# A two-helix minibinder against a bacterial hydrolase

The binder covers a largely helical surface of L-2-amino-thiazoline-4-carboxylic acid hydrolase from Eubacteriales, where aromatic and aliphatic side chains lie among polar and charged ones. Every structure and outcome here is computed, and no affinity has been measured.

Target sequence: MDSNMVFWFQGFEKGIAALEQIEREKLFRACGKNCVQQGTLAFYQELYQAAGGDVHRFFTAVNEFPGLRSETIEEQKAYFFSFEQCSCVLYTEGYVRSPLLCECSRQSILFALETLWPDKRFRVEPNGTILSGSKECKWKIILE

Starting binder, 64 residues: GSVEEALEEVIKYKIEAAKDLIEALKEALENGDYEEAKKIEQIITMMMQIHEGLLEILRERENN

A model of the two together, with the target as the first chain:
Amino acid sequence: MDSNMVFWFQGFEKGIAALEQIEREKLFRACGKNCVQQGTLAFYQELYQAAGGDVHRFFTAVNEFPGLRSETIEEQKAYFFSFEQCSCVLYTEGYVRSPLLCECSRQSILFALETLWPDKRFRVEPNGTILSGSKECKWKIILE
Amino acid sequence: GSVEEALEEVIKYKIEAAKDLIEALKEALENGDYEEAKKIEQIITMMMQIHEGLLEILRERENN
């Protein structure tokens, strides 16, 4: 069982390492959208409703939940959004160790923000992830 | 190139990895471990999406 999975994911890791960044973005868009729709998007939608659709109140409210954190860089313009642990199933189950997998998380966050605020444009930038050696997964969210 | 080599490995092991995941899913369901079953379903979905995405990228490279 595990050896076929190991070999498949070794091929996957070689593949993502050989791609250009824009190609990785394309590759992970579907996975990221799928992953966030397994429950996390519904949670964000509840938070959005409680915030009355306001971006600042949304990110402020994140701090009320264990394992999540947000820091205001500039109100209504830029925030850090952090997870204390990586919850990607490919990482937690031991199949993937490459930090290039984190593009999946980036696409998940981006899709969620675009779903909550379809009239806004967001940029999501990594600011250190567990796969890349950090103690948490930290994302810089920029409203454009 | 390297993307073609990666795709070759992905294709080579896709069927057997999928069979192993389906068997693990059946076992999780028989044991009533629905949390484990959801993890396995997510892995299967991601594997399919990654495979299709790699094929699409290779197709785009060949056409451009």
């Amino acid at each position: 069982m595990d050896s076929n999975m190991v070999f498949w994911f070794q091929g996957f890791e070689k593949g993502i390492a050989a791609l250009e960044q824009i190609e990785r973005e394309k590759l992970f868009r579907a996975c990221g959208k799928n992953c966030v729709q397994q429950g996390t998007l519904a949670f964000y939608q509840e938070l959005y409703q409680a915030a009355g659709g306001d971006v600042h109140r949304f990110f402020t409210a994140v701090n009320e939940f264990p394992g999540l954190r947000s820091e205001t860089i500039e109100e209504q313009k830029a925030y850090f959004f952090s997870f204390e642990q990586c919850s990607c199933v490919l990482y937690t189950e031991g199949y993937v160790r490459s930090p290039l997998l984190c593009e999946c998380s980036r696409q998940s966050i981006l899709f969620a923000l675009e779903t909550l605020w379809p009239d806004k444009r967001f940029r999501v930038e990594p600011n250190g992830t567990i796969l890349s050696g950090s103690k948490e997964c930290k994302w810089k969210i920029i409203l454009e | 190139g390297s993307v073609e080599e990666a795709l070759e490995e992905v294709i080579k092991y896709k069927i057997e990895a999928a069979k192993d995941l389906i068997e693990a899913l059946k076992e999780a369901l028989e044991n009533g471990d629905y949390e484990e079953a959801k993890k396995i379903e997510q892995i299967i979905t991601m594997m399919m999406q990654i495979h299709e995405g790699l094929l699409e990228i290779l197709r785009e490279r060949e056409n451009n």

The binder's first helix follows the target's N-terminal helix, while its second crosses target L27, C31 and L90. Each step mutates the parent, the best design so far. Residues belong to the binder unless marked as the target's.

## 1. A6R+E9K

What would you expect A6R+E9K to do to binding?

Weaken it greatly, the prediction says. In the first helix, E9 forms a salt bridge with target K14, and A6 rests against that lysine. K9 has no steady contact, and R6 only grazes the target. Adding positive charges beside a lysine is a plausible cause.

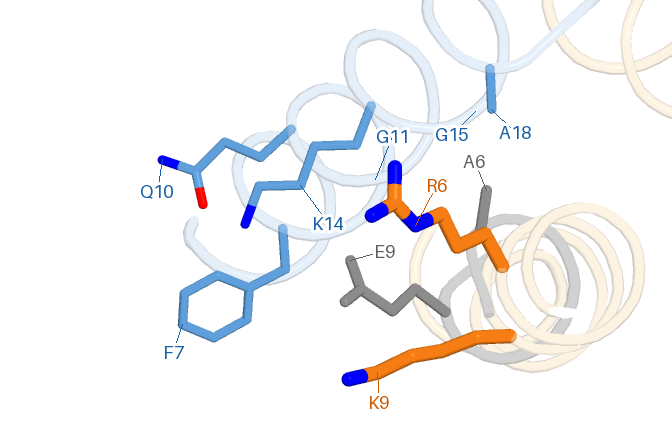
E9K and A6R near target G11, K14 and A18, with old side chains gray, new ones orange and target residues blue. In every panel, a dashed line is a polar contact in that particular model; the description keeps to bonds found in a majority of the models.

## 2. A6G+E16V

Is A6G+E16V an upgrade over the parent?

No, it is a predicted sideways move, and the parent stays. G6 loosens the contact with target K14, while V16 meets target N4 as glutamate does. E9 gains a hydrogen bond to the backbone of target G11, perhaps offsetting the lost methyl group.

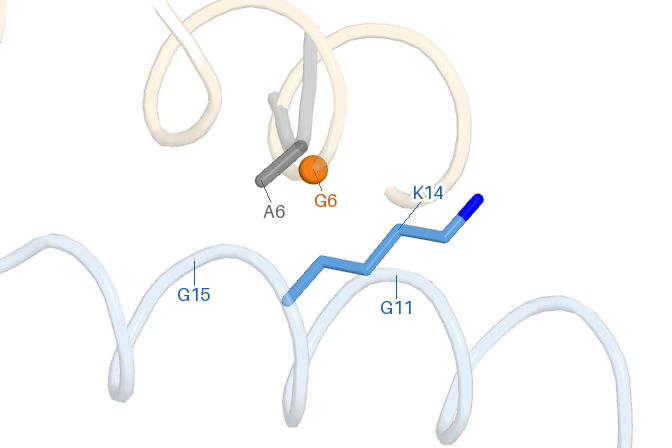
A6G beside target G11, K14 and G15.

## 3. E9Y+R61Y

Is this predicted to be a worse binder after E9Y+R61Y?

No, predicted binding is about the same, so neither is kept. Both salt bridges go, but Y9 lies against target F7, Q10 and G11. In the second helix, Y61 meets target L19 and E23 and hydrogen-bonds to the backbone of target E20. These contacts may compensate for the lost charge pairs.

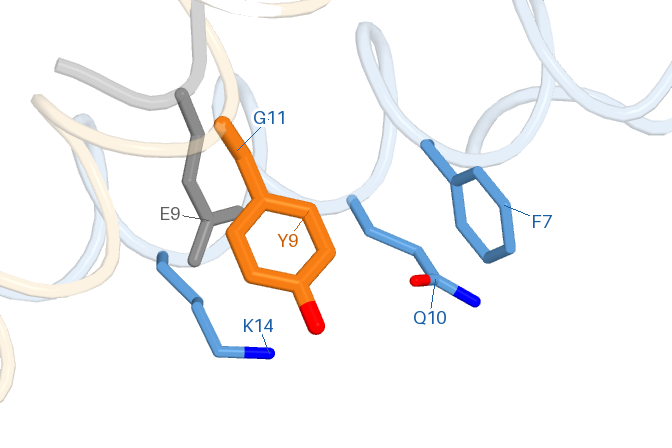
E9Y among target F7, Q10, G11 and K14.

## 4. E9F+E16Y+I43W

Does E9F+E16Y+I43W retain less computed affinity than the parent?

Yes, it is predicted to retain less. F9 loses target K14, and Y16 still meets target N4. W43 keeps isoleucine's neighbors around target L90 and adds target M5 and F9, but K39 loses its salt bridge to target E93. The bulky ring may disturb that edge, though the mutations cannot be separated.

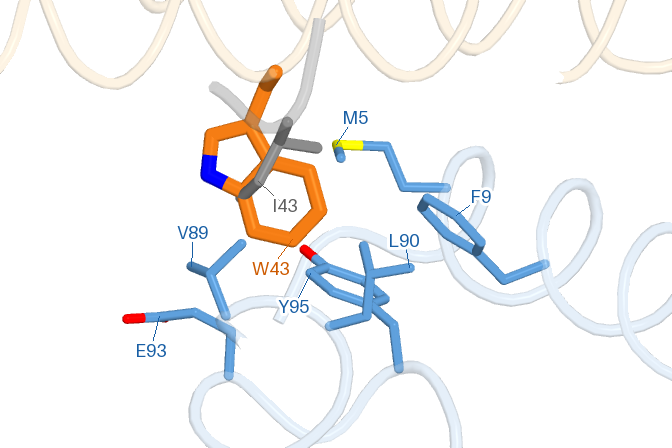
I43W among target M5, F9, V89, L90, E93 and Y95.

## 5. E16D+A17P

Is E16D+A17P predicted to bind more weakly or more strongly?

More weakly, by prediction. The shorter D16 loses target N4, and P17 trades target M5 for target W8. Proline cannot donate a backbone hydrogen bond, so it may distort the first helix.

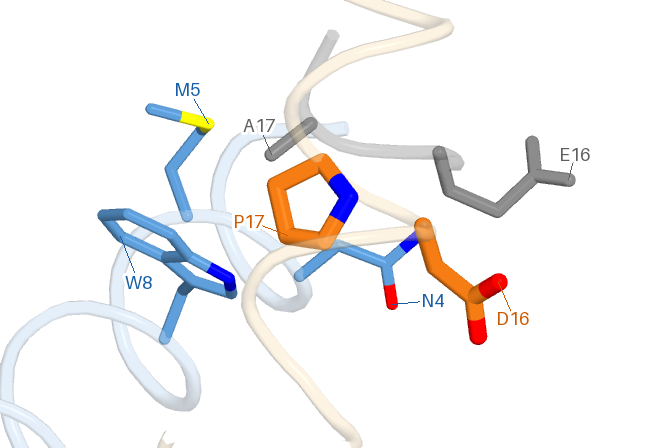
A17P and E16D near target N4, M5 and W8.

## 6. V10F+Y13H+M46L

How might V10F+Y13H+M46L change predicted binding, if at all?

It probably weakens it sharply. F10 reaches target F12 but loses valine's backbone hydrogen bond to target W8. H13 scarcely meets the target, whereas tyrosine lies against target F7 and W8. L46 exchanges target C35 for target C31. A poorer fit around the tryptophan may be responsible.

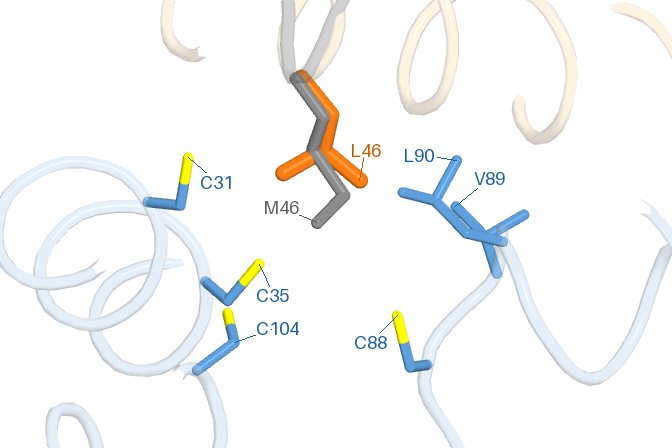
M46L near target C31, C35 and L90.

## 7. Y13L+D20N

Does Y13L+D20N count as an upgrade?

No, it is a large predicted downgrade. L13 still touches target F7 and W8, though without an aromatic ring. N20 hydrogen-bonds to target D2 where aspartate bonds to target N4. Nearby, A6 loses target K14, suggesting that the first helix sits differently.

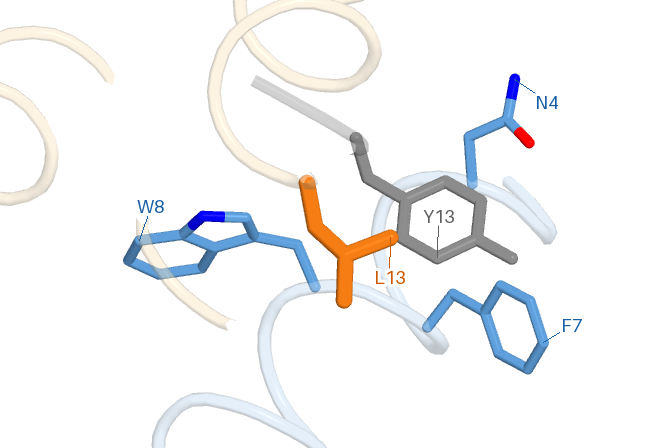
Y13L near target N4, F7 and W8.

## 8. V10I+K38R

Is V10I+K38R expected to make a worse binder?

No, it is predicted to bind better and becomes the parent. I10 keeps valine's contacts with target W8 and G11, and its extra carbon may fill the space beside that glycine. Neither lysine nor arginine at 38 contacts the target steadily. R61 gains a hydrogen bond to the backbone of target A18, but the cause of the improvement remains uncertain.

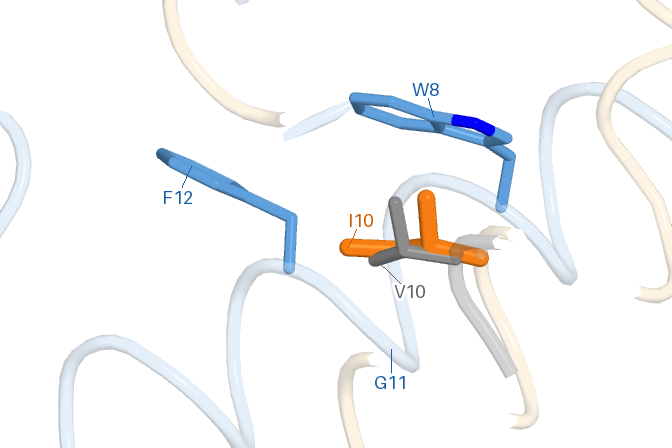
V10I beside target W8, G11 and F12.

## 9. A24L+I50L

Does A24L+I50L hold less predicted affinity than the parent?

No, it is expected to hold more, and both mutations carry forward. L24 reaches target M5, which alanine does not. Isoleucine at 50 touches target W8 and F12, whereas leucine nestles among target F12, L27, F28 and C31. Its different branching may suit this hydrophobic pocket, although either mutation could supply the gain.

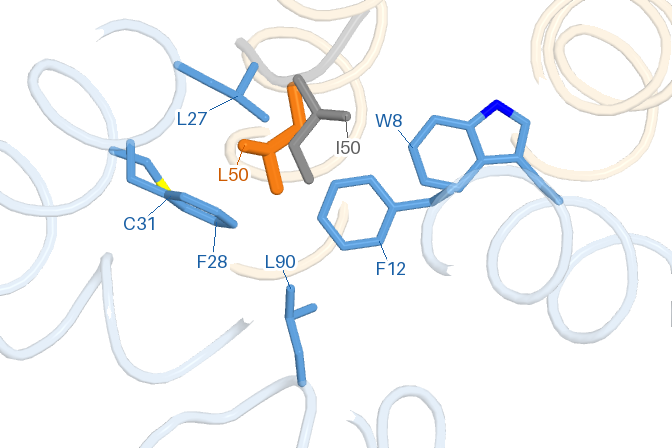
I50L among target W8, F12, L27, F28 and C31.

## 10. E9A+A17K

Would E9A+A17K be expected to bind more weakly or more strongly?

Much more weakly, the prediction suggests. A9 gives up glutamate's salt bridge and hydrogen bond without replacing them. A17 fits against target N4, M5 and W8, but K17 keeps only the asparagine. A long, charged side chain may be ill suited to that close approach.

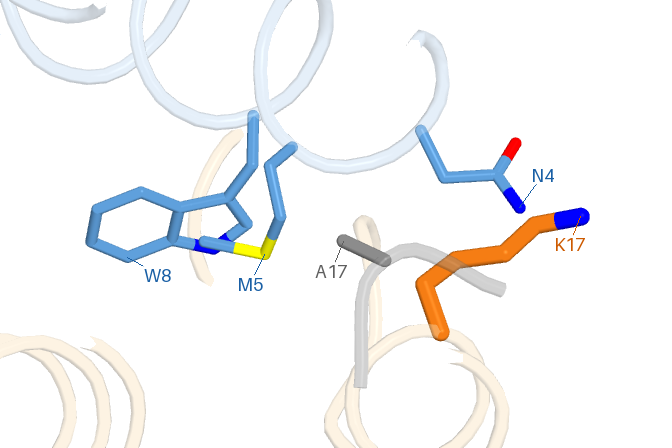
A17K near target N4, M5 and W8.

## 11. E16V+L21A+E60D

What should E16V+L21A+E60D do to predicted binding?

Probably strengthen it, making this the new parent. V16 and A21 keep their respective contacts with target N4 and M5, while D60 loses a faint one with target K26. I43 and M47 gain target F9, though L24 loses target M5. Smaller side chains may let the helices settle closer. E16V also appears in the neutral step 2, so it cannot simply take the credit.

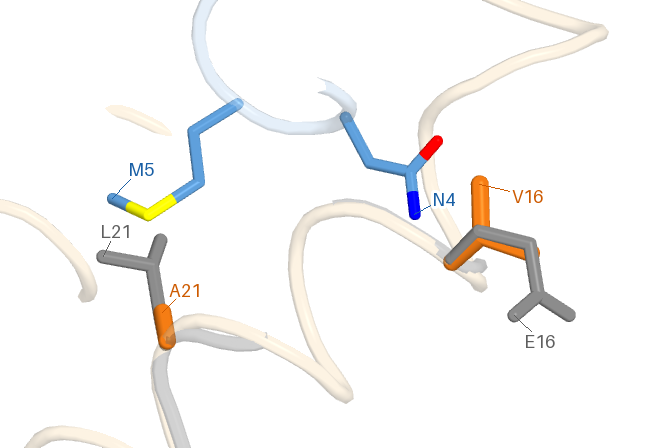
L21A and E16V beside target N4 and M5.

## 12. Q49D+I57V

Is Q49D+I57V an upgrade?

No, the computed result is a steep downgrade. D49 keeps the hydrogen bond to target N34 and adds target A30 and C31. V57 retains target L19, E23 and L27. These contacts do not explain the drop, although partly burying a charge could be costly, and E9 loses its hold on target G11.

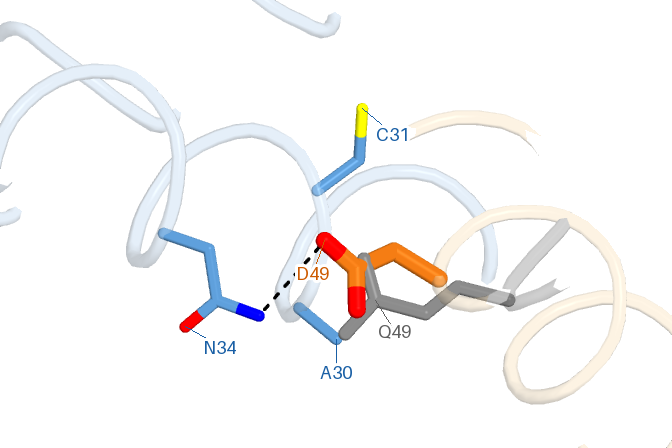
Q49D near target A30, C31 and N34.

## 13. Y13N+H51T

Is the binder expected to be worse after Y13N+H51T?

Yes, it is predicted to bind worse. Y13 and H51 both touch target W8, with H51 also hydrogen-bonding to it. The smaller N13 and T51 only brush it, and target F7 is lost from position 13. Uncovering these aromatic rings probably hurts.

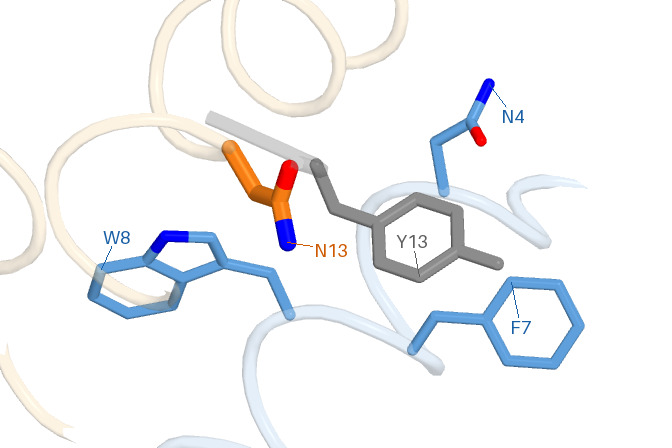
Y13N near target N4, F7 and W8.

## 14. E41T+L54V

Does E41T+L54V retain less computed affinity?

Yes, far less in the model. Position 41, in the second helix, has no steady target contact before or after. L54 fills a space among target F12, G15, L19 and L27, while V54 hardly reaches even the last. An underfilled pocket is the likeliest explanation, though both new residues are also poorer helix formers.

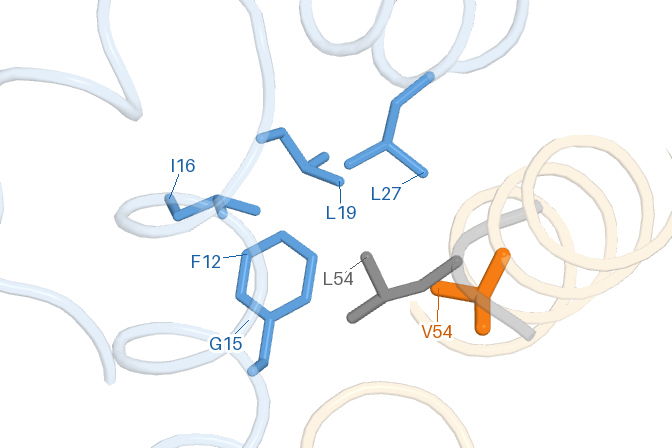
L54V among target F12, G15, L19 and L27.

## 15. E5F+D20G

Is E5F+D20G predicted to bind more weakly or more strongly?

Far more weakly, according to the prediction. F5 touches target A18 where glutamate skims target K14. G20 removes a like-charge approach to target D2, but also the hydrogen bond to target N4, and E9 loses its salt bridge. Glycine may also loosen the helix.

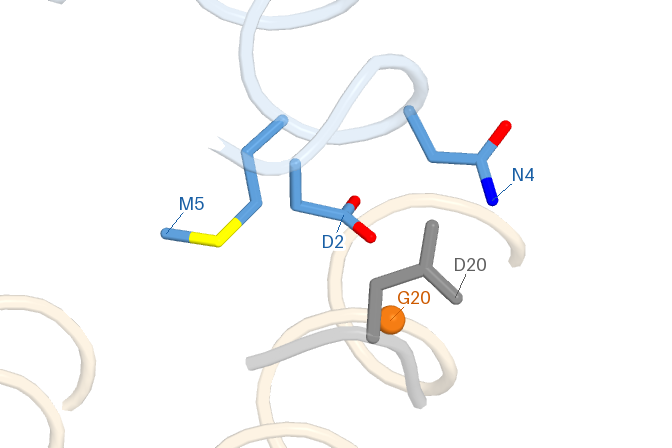
D20G near target D2, N4 and M5.

## 16. Y13F+M47N

What would you expect of Y13F+M47N?

Much weaker predicted binding, and a shifted pose. F13 keeps target W8 but loses target F7. M47 lies against target W8 and F9, whereas the short, polar N47 has no steady contact. Losing this hydrophobic support may unseat the binder, though the missing tyrosine hydroxyl could also matter.

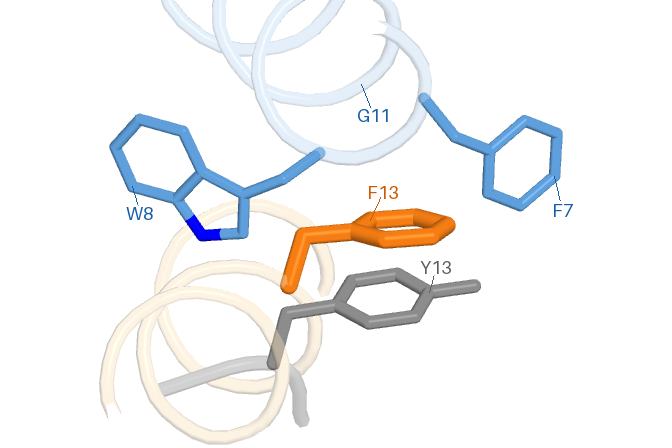
Y13F near target F7, W8 and G11, with the old binder laid onto the new pose.

## The overall best

The design from step 11 is best, carrying V10I+E16V+L21A+A24L+K38R+I50L+E60D. It is predicted to bind far better than the start, with a confidently modelled interface.

Final binder: GSVEEALEEIIKYKIVAAKDAIELLKEALENGDYEEARKIEQIITMMMQLHEGLLEILRDRENN

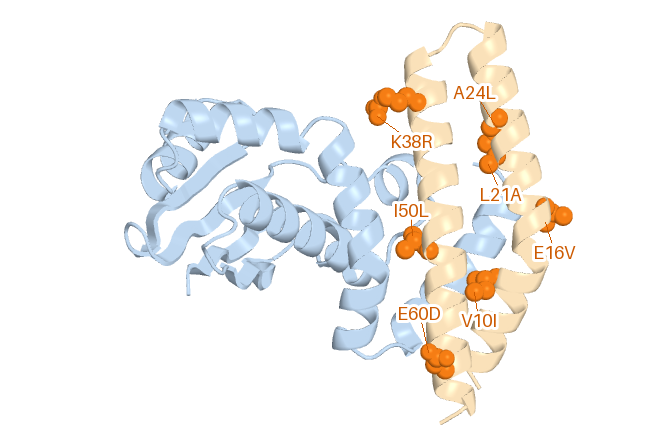
The final complex, with the target pale blue, the binder pale orange and side chains that differ from the start as orange spheres.

## What does this target want?

The predictions favor a fitted hydrophobic center. I10, Y13, M47 and H51 surround target W8, while L50 and L54 fill the surface around target F12 and L27. I43 and M46 cover target L90. Every variant replacing Y13 fares worse, always alongside other mutations.

At the edges, the predictions favor small residues at 6, 17 and 21, and aspartate at 20 for its hydrogen bond to target N4. E9, K39 and R61 pair with target K14, E93 and E23, respectively, although tyrosines at 9 and 61 together do about as well.

Mutations appear in combination, so the warnings are inferences. Avoid positive charges near target K14, proline or lysine at 17, glycine at 20, aspartate at 49, excess bulk at 10 or 43, and shorter side chains at 47, 51 or 54.